The binder covers a patch of strand, neighbouring loops and helical aromatic residues on an AMP-binding enzyme C-terminal domain-containing protein from Actinomycetes. Nothing here comes from an assay; structures and binding effects alike are computed.

Target: MGRAGDRIGGAFMIPVNDVESELLRHPGVQDVALVGYPDGQGGELACAVVVPAGAHQVTLEELREYLGGLGMTYWYMPTRLVCVDALPRNGMGKVRKVSLRRWLKGEVSFDDALTDV

Starting nanobody: QVQLVETGGGLVQTGGSLRLSCKASGRTLSDLTMGWFRQAPGKERDFVAKILKYGGTTTYADSVKGRFTISRDNASNMVYLLMNNLKPEDTAVYYCAASRIYDIYGTSASYFQYWGQGTQVTVSS

Backbone model:
């Protein structure tokens, strides 16, 4: 069950909060943020930035199969997986998605994204 | 903390081969994505190759595919770059790099947190 406000992509309007909530229930996922990245054709696709829960390295295929088993339509699912050891959060505990997007574009280093206020 | 030290650079003729080595210390190598970058004079640092942590999947820049091979030996904490059929445009300082991040597609320097001091490779005509 997600909040109506977060969306990724043009015509499909991916429901970010719903997708993140389901990913957080996967036993291999400790933390997650879903962020948009360019599809190269004027739209956006979803990247899952994940903090893994333990030694098992989750794969994109694993997460997509999991979401599919829950009945999620395929065009809402992430198309890229990035695993990190922490997500950048503000003082309120919210993920700083602008920082993540800048890092994914190569504009800042990951360590700078983590410490960006 | 991770320290990376490159060796094996030098002067080689066009068509020749060279193997670069990188010794990692401070962390278990199997927990790191390892990569090689290079920087020619007056140019930006360019991606050459990486080998992902855990499964060992490799990625190469198009300019080096089929000529260069990245490998690692986790028991000795060593990473290698075997460079065959070298060309003058391969002349650069080569840097070993390491990352705590797993991303199949990520080849930007921004994905790497630890860097060596570099070793010079010069390919003569």
């Amino acid at each position: 069950m997600g909040r109506a406000g977060d969306r990724i992509g043009g015509a499909f309007m991916i429901p970010v909060n719903d997708v993140e909530s389901e990913l957080l229930r996967h036993p291999g996922v400790q933390d997650v943020a879903l962020v948009g990245y360019p599809d190269g054709q004027g739209g956006e696709l979803a990247c899952a930035v994940v903090v893994p829960a333990g030694a098992h390295q989750v794969t994109l295929e694993e997460l997509r199969e999991y979401l599919g088993g829950l009945g999620m339509t395929y065009w809402y699912m992430p198309t890229r997986l990035v695993c990190v050891d922490a997500l950048p959060r503000n003082g309120m505990g919210k993920v700083r998605k602008v920082s993540l997007r800048r890092w994914l574009k190569g504009e800042v280093s990951f360590d700078d994204a983590l410490t960006d206020v | 903390q991770v320290q990376l030290v490159e060796t094996g650079g030098g002067l080689v003729q066009t068509g020749g081969s060279l193997r670069l080595s990188c010794k990692a210390s401070g962390r278990t190598l199997s927990d790191l994505t390892m990569g090689w970058f290079r920087q020619a004079p007056g140019k930006e640092r360019d991606f050459v190759a990486k080998i992902l942590k855990y499964g060992g999947t490799t990625t190469y820049a198009d300019s080096v595919k089929g000529r260069f091979t990245i490998s690692r030996d986790n028991a000795s904490n060593m990473v290698y770059l075997l460079m065959n059929n070298l060309k003058p445009e391969d002349t650069a300082v080569y840097y070993c790099a390491a990352s705590r991040i797993y991303d199949i597609y990520g080849t930007s320097a921004s994905y790497f947190q630890y860097w060596g001091q570099g070793t010079q490779v010069t390919v003569s005509s």

Numbering is sequential along each chain, with no antibody scheme, and residues are the binder's unless marked as the target's. CDR3 runs along the target's R80–C83 strand and reaches its W103 and F110, while CDR2 meets the target loop at Q57.

## Candidate 1

Y102W enlarges a CDR3 residue that rests on target Q57 and C83, sharing a backbone hydrogen bond with the latter. The predicted verdict is neutral, and the starting design remains the current lead. Tryptophan keeps those contacts and adds target L81, but the extra surface apparently buys little.

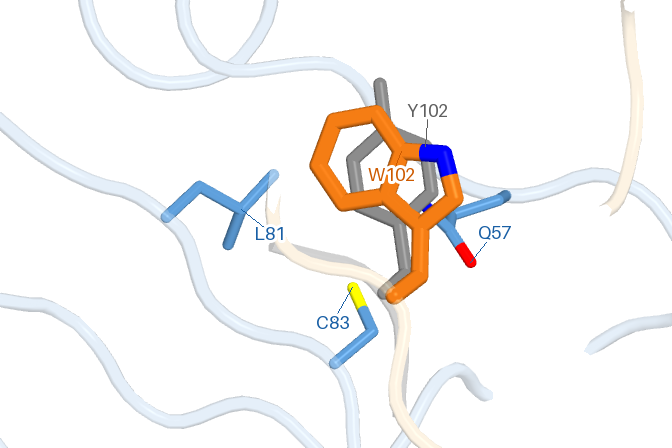
Y102W beside target Q57, L81 and C83, with the old side chain gray, the new one orange and target residues blue. Only one of the repeated predictions is pictured each time, with dashes for its possible hydrogen bonds; the discussion ignores those that don't recur across predictions.

## Candidate 2

R100L+I101Q+Y102R+S110N alters Y102 and three other CDR3 contacts. R100 forms salt bridges with target D85 and D111, I101 nestles against target V84, W103 and F110, and S110 makes backbone hydrogen bonds to the last two. In this model, binding appears far worse. No reliable pose emerges, though losing both charge pairing and hydrophobic packing is a plausible cause.

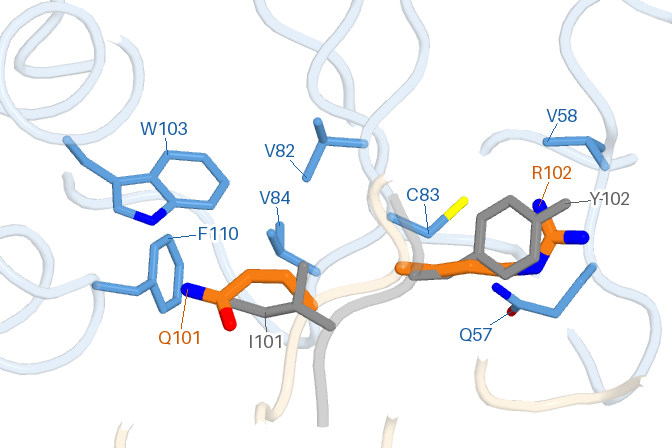
I101Q and Y102R near target Q57, C83, V84, W103 and F110.

## Candidate 3

R100D+I101Y+D103M+G106W again replaces R100 and I101. Further along CDR3, D103 pairs with target R80 and touches target V82, while G106 grazes that same arginine. Predicted affinity stands below that of the current lead. The new contacts are uncertain, but an acid at 100 would probably repel the target's aspartates, and methionine cannot form a salt bridge.

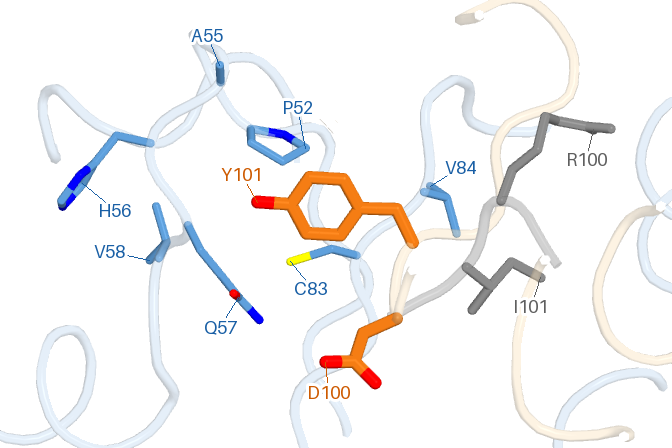
I101Y and R100D with target H56, Q57, C83 and V84.

## Candidate 4

S110I swaps only the serine whose backbone bonds to target W103 and F110. Predicted binding worsens, and the binder cannot be placed with confidence. A side chain branching so near the main chain may disturb those bonds without offering a polar substitute.

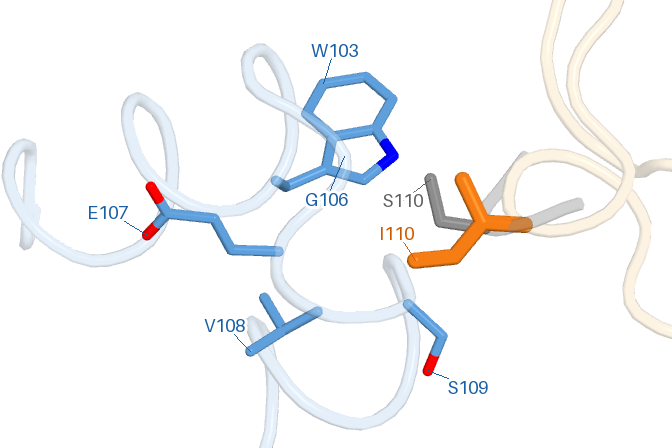
S110I near target W103, V108 and S109.

## Candidate 5

Y102F+Y105D+S110T removes the hydroxyl from the ring beside target Q57, replaces a CDR3 tyrosine lying against target R80, and branches the serine near target W103. Against the current lead, the computed outcome is strongly negative. Threonine branches as isoleucine does and may share its problem, but there is no dependable pose and any of the three could contribute.

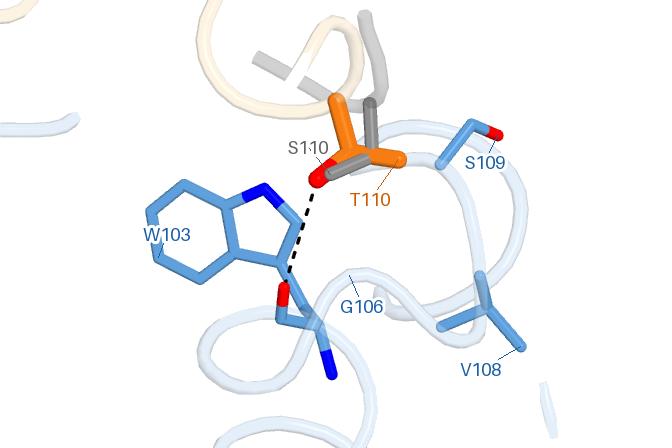
S110T near target W103, G106, V108 and S109.

## Candidate 6

S30I+I101H+S108E changes a CDR1 serine with no steady contact, the isoleucine against target V84, W103 and F110, and a CDR3 serine that skims target G106. The predicted verdict is a loss. The geometry is unresolved; polar histidine may suit that hydrophobic patch poorly, although it is not tested alone.

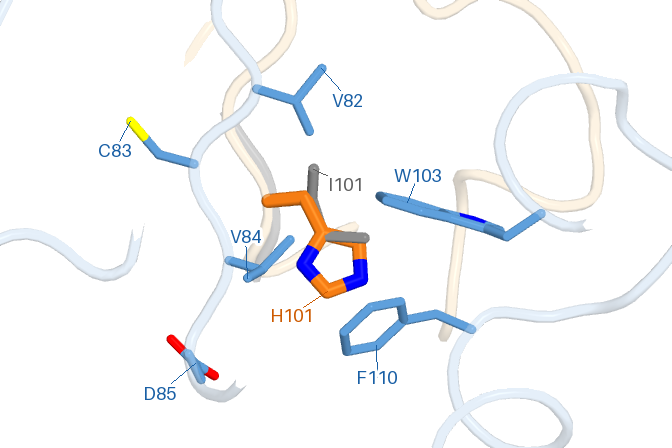
I101H with target V84, D85, W103 and F110.

## Candidate 7

Y102Q+G106M+S110N replaces the ring on target Q57 and C83, the glycine near target R80, and the serine bonded to target W103 and F110. The modelled binder appears far worse at holding the target. No clear pose explains this, though lost aromatic packing or a less flexible loop could contribute.

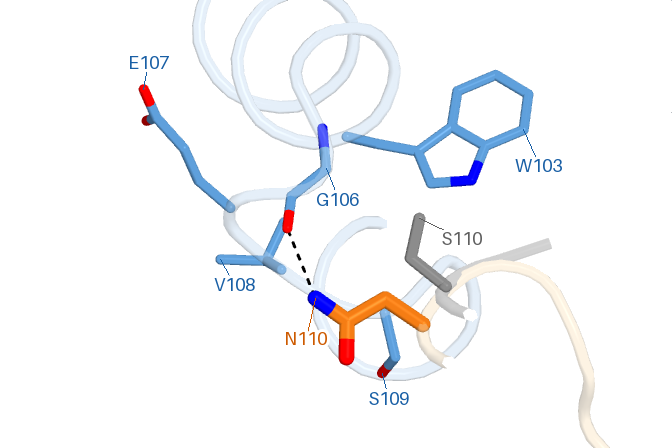
S110N near target W103 and the target's G106–S109 stretch.

## Candidate 8

Y111I replaces a CDR3 tyrosine that hydrogen-bonds to target R80 and leans on target W103. Expected affinity falls below that of the current lead. Placement is uncertain, but isoleucine has neither the ring nor a hydrogen-bonding side chain, suggesting that hydrophobic bulk alone is insufficient here.

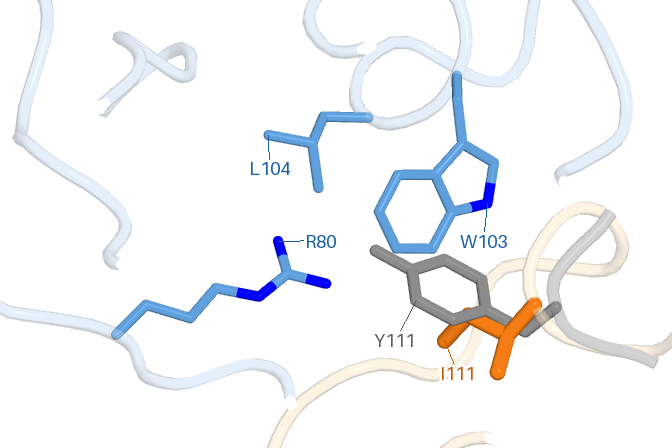
Y111I with target R80, W103 and L104.

## Candidate 9

M34T+K53R+G55P+S110H spans all three CDRs. M34 in CDR1 and G55 in CDR2 make no steady contact, K53 in CDR2 brushes target Q57, and S110 has its backbone bonds to target W103 and F110. Predicted binding improves, and all four changes carry forward as the current lead.

R53 now hydrogen-bonds to target Q57. H110 bonds to the backbone of target W103 and lies against target W103 and G106, while T34 and P55 still make no steady contact. Histidine's flat, polar ring may supply both packing and bonding, and proline may stiffen CDR2, but the credit cannot be divided.

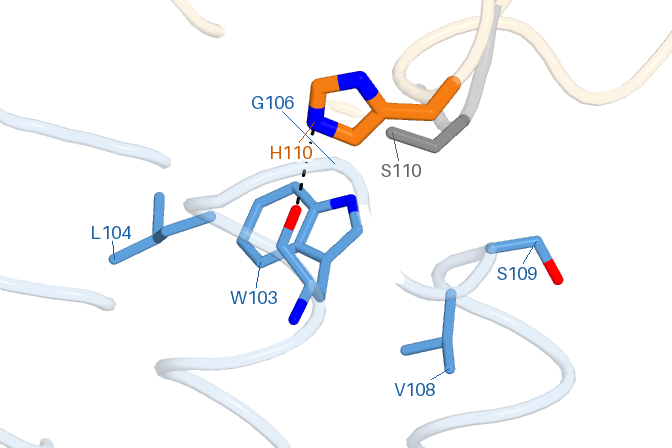
S110H among target W103, L104, G106, V108 and S109.

## Candidate 10

D103I removes the carboxylate paired with target R80, beside target V82. Computed against the current lead, the effect on binding is severely negative. No convincing pose remains, but this single change suggests that the salt bridge matters much more than any packing isoleucine could add.

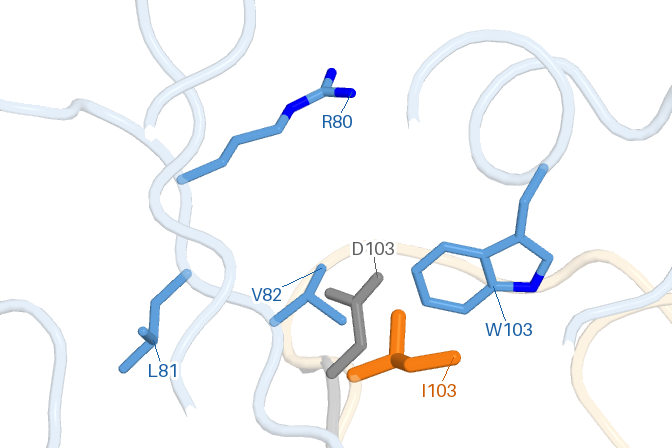
D103I with target R80, L81, V82 and W103.

## Candidate 11

R53P+I101N+D103G+Y111E replaces the arginine bonded to target Q57, the isoleucine on the hydrophobic patch, and two polar partners of target R80. The predicted verdict is a heavy loss. The new contacts cannot be read, though removing D103 again is a likely contributor.

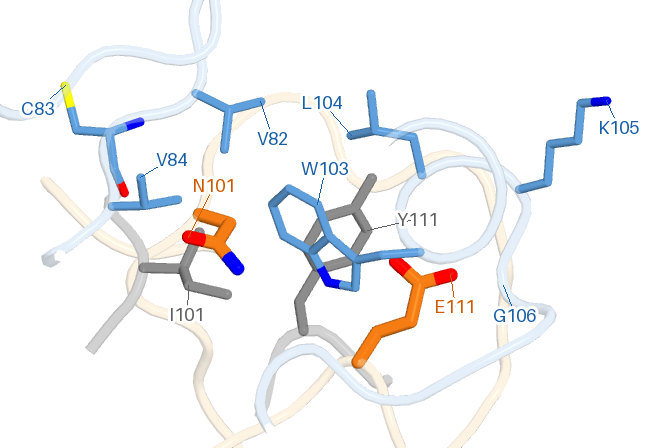
I101N and Y111E near target V82, V84 and W103.

## Candidate 12

Y54D+I101Y+Y111L changes the CDR2 tyrosine resting on target Q57 and two residues that press against target W103. In this model, the binder appears much weaker. Without a settled pose, one can only suspect crowding at 101, a lost hydrogen bond at 111 or poorer packing at 54.

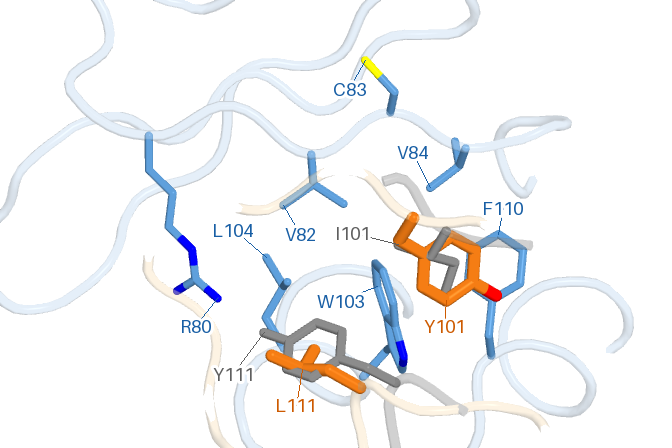
I101Y and Y111L with target R80, V84, W103 and F110.

## Candidate 13

R100K+Y102F+Y105L+Y111R alters the arginine bridging target D85 and D111, the ring on target Q57 and C83, and both tyrosines touching target R80. Predicted affinity stands far below that of the current lead. The pose is doubtful, but R111 could bring a like charge close to target R80, and lysine may reproduce arginine's bridges poorly.

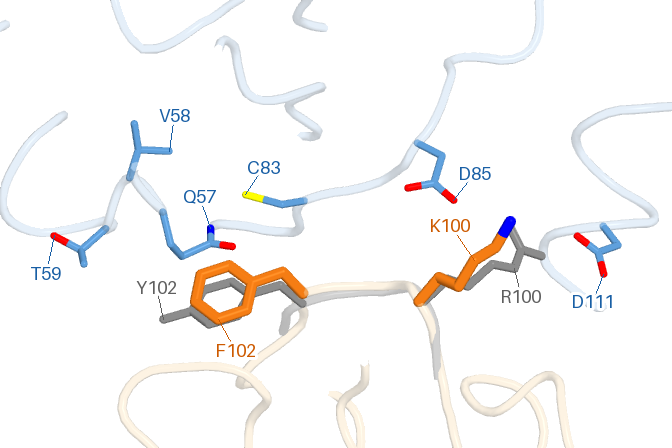
Y102F and R100K laid onto the earlier design's pose, with target Q57, C83, D85 and D111.

## Candidate 14

R53K+Y111F+Q113D reverts the arginine bonded to target Q57, strips the hydroxyl from the tyrosine bonded to target R80, and replaces a CDR3 glutamine just reaching target D111. Predicted binding worsens sharply. Lost hydrogen bonds and repulsion between acids are both plausible, with no trustworthy structure to decide between them.

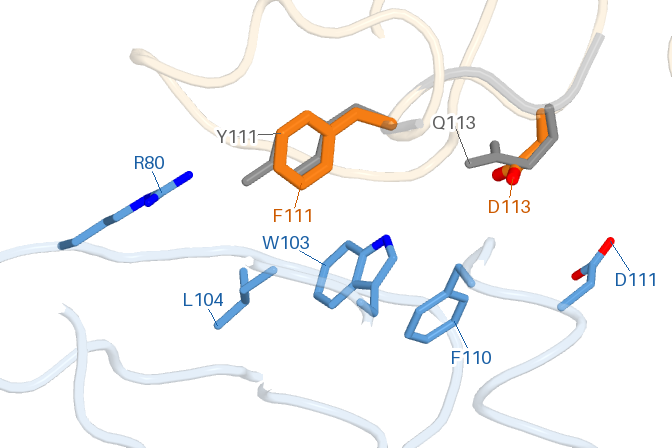
Y111F and Q113D with target R80, W103, F110 and D111.

## Candidate 15

T33D puts an acid at a CDR1 position with no steady target contact. The computed outcome is positive for binding, so D33 joins the current lead. It makes no steady contact either; elsewhere, Y54 picks up target H56 and R53 loses its hydrogen bond to target Q57. These contacts do not explain the gain, which may be indirect.

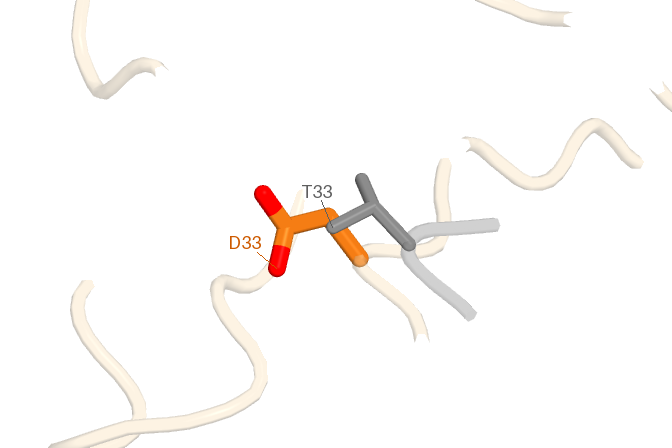
T33D, with no target residue close enough to draw.

## Candidate 16

Y54L+G106L+Y111E replaces the ring against target H56, Q57 and T59, the glycine grazing target R80, and the tyrosine touching target R80 and W103. The predicted verdict is a gain, and all three changes are kept.

L54 retains target Q57 and T59, and L106 only brushes target W103. E111 hydrogen-bonds to target W103 and the backbone of target F110, sitting against target S109 and F110. H110 gains target S109 but loses target G106 and its bond to target W103, while R100 loses its bridge to target D111. Glutamate's new bonds may outweigh these losses, though no change is isolated. Y111E also appears in candidate 11, where its companions may have masked any benefit.

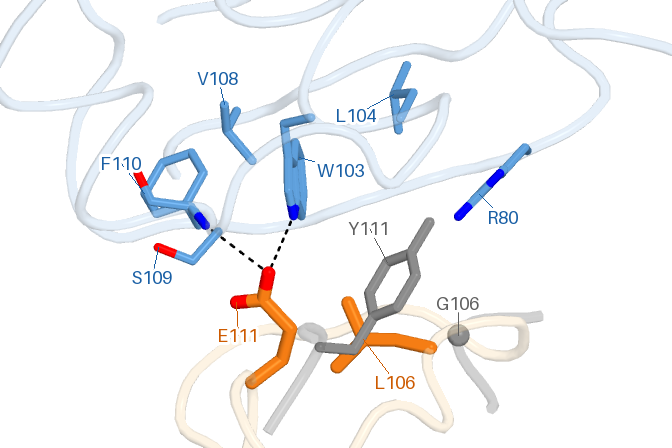
Y111E and G106L with target R80, W103, S109 and F110.

## The final design

Candidate 16 is the best overall, carrying T33D+M34T+K53R+Y54L+G55P+G106L+S110H+Y111E. It is predicted to bind far better than the start, with moderate confidence in the modelled interface.

Final sequence: QVQLVETGGGLVQTGGSLRLSCKASGRTLSDLDTGWFRQAPGKERDFVAKILRLPGTTTYADSVKGRFTISRDNASNMVYLLMNNLKPEDTAVYYCAASRIYDIYLTSAHEFQYWGQGTQVTVSS

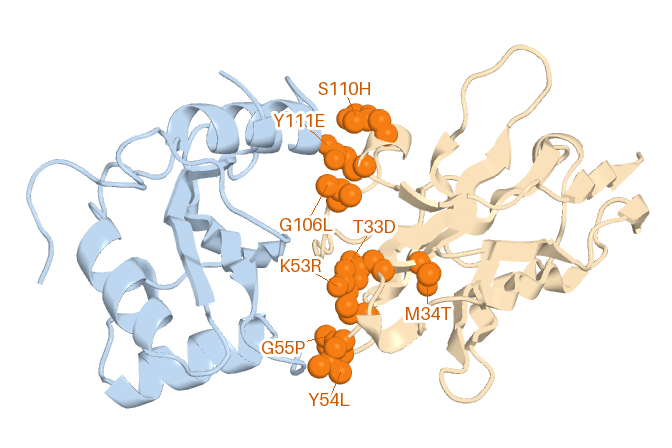
The final complex, with the target pale blue, the binder pale orange and side chains that differ from the start as orange spheres.

The predictions favor keeping the CDR3 core: an acid at 103 for target R80, arginine at 100 for target D85, and an aliphatic residue at 101 against target W103 and F110. Of these, only D103 is tested alone. Position 102 accepts tyrosine or tryptophan while its backbone pairs with target C83, and Y105 stays against target R80.

Around that core, the favored designs carry histidine at 110 and a hydrogen-bonding glutamate at 111, with arginine at 53 and leucine at 54 against the target's Q57 loop. Aspartate at 33 is predicted to help without steady contact. The predictions argue against isoleucine at 103, 110 or 111, and against replacing several core contacts at once.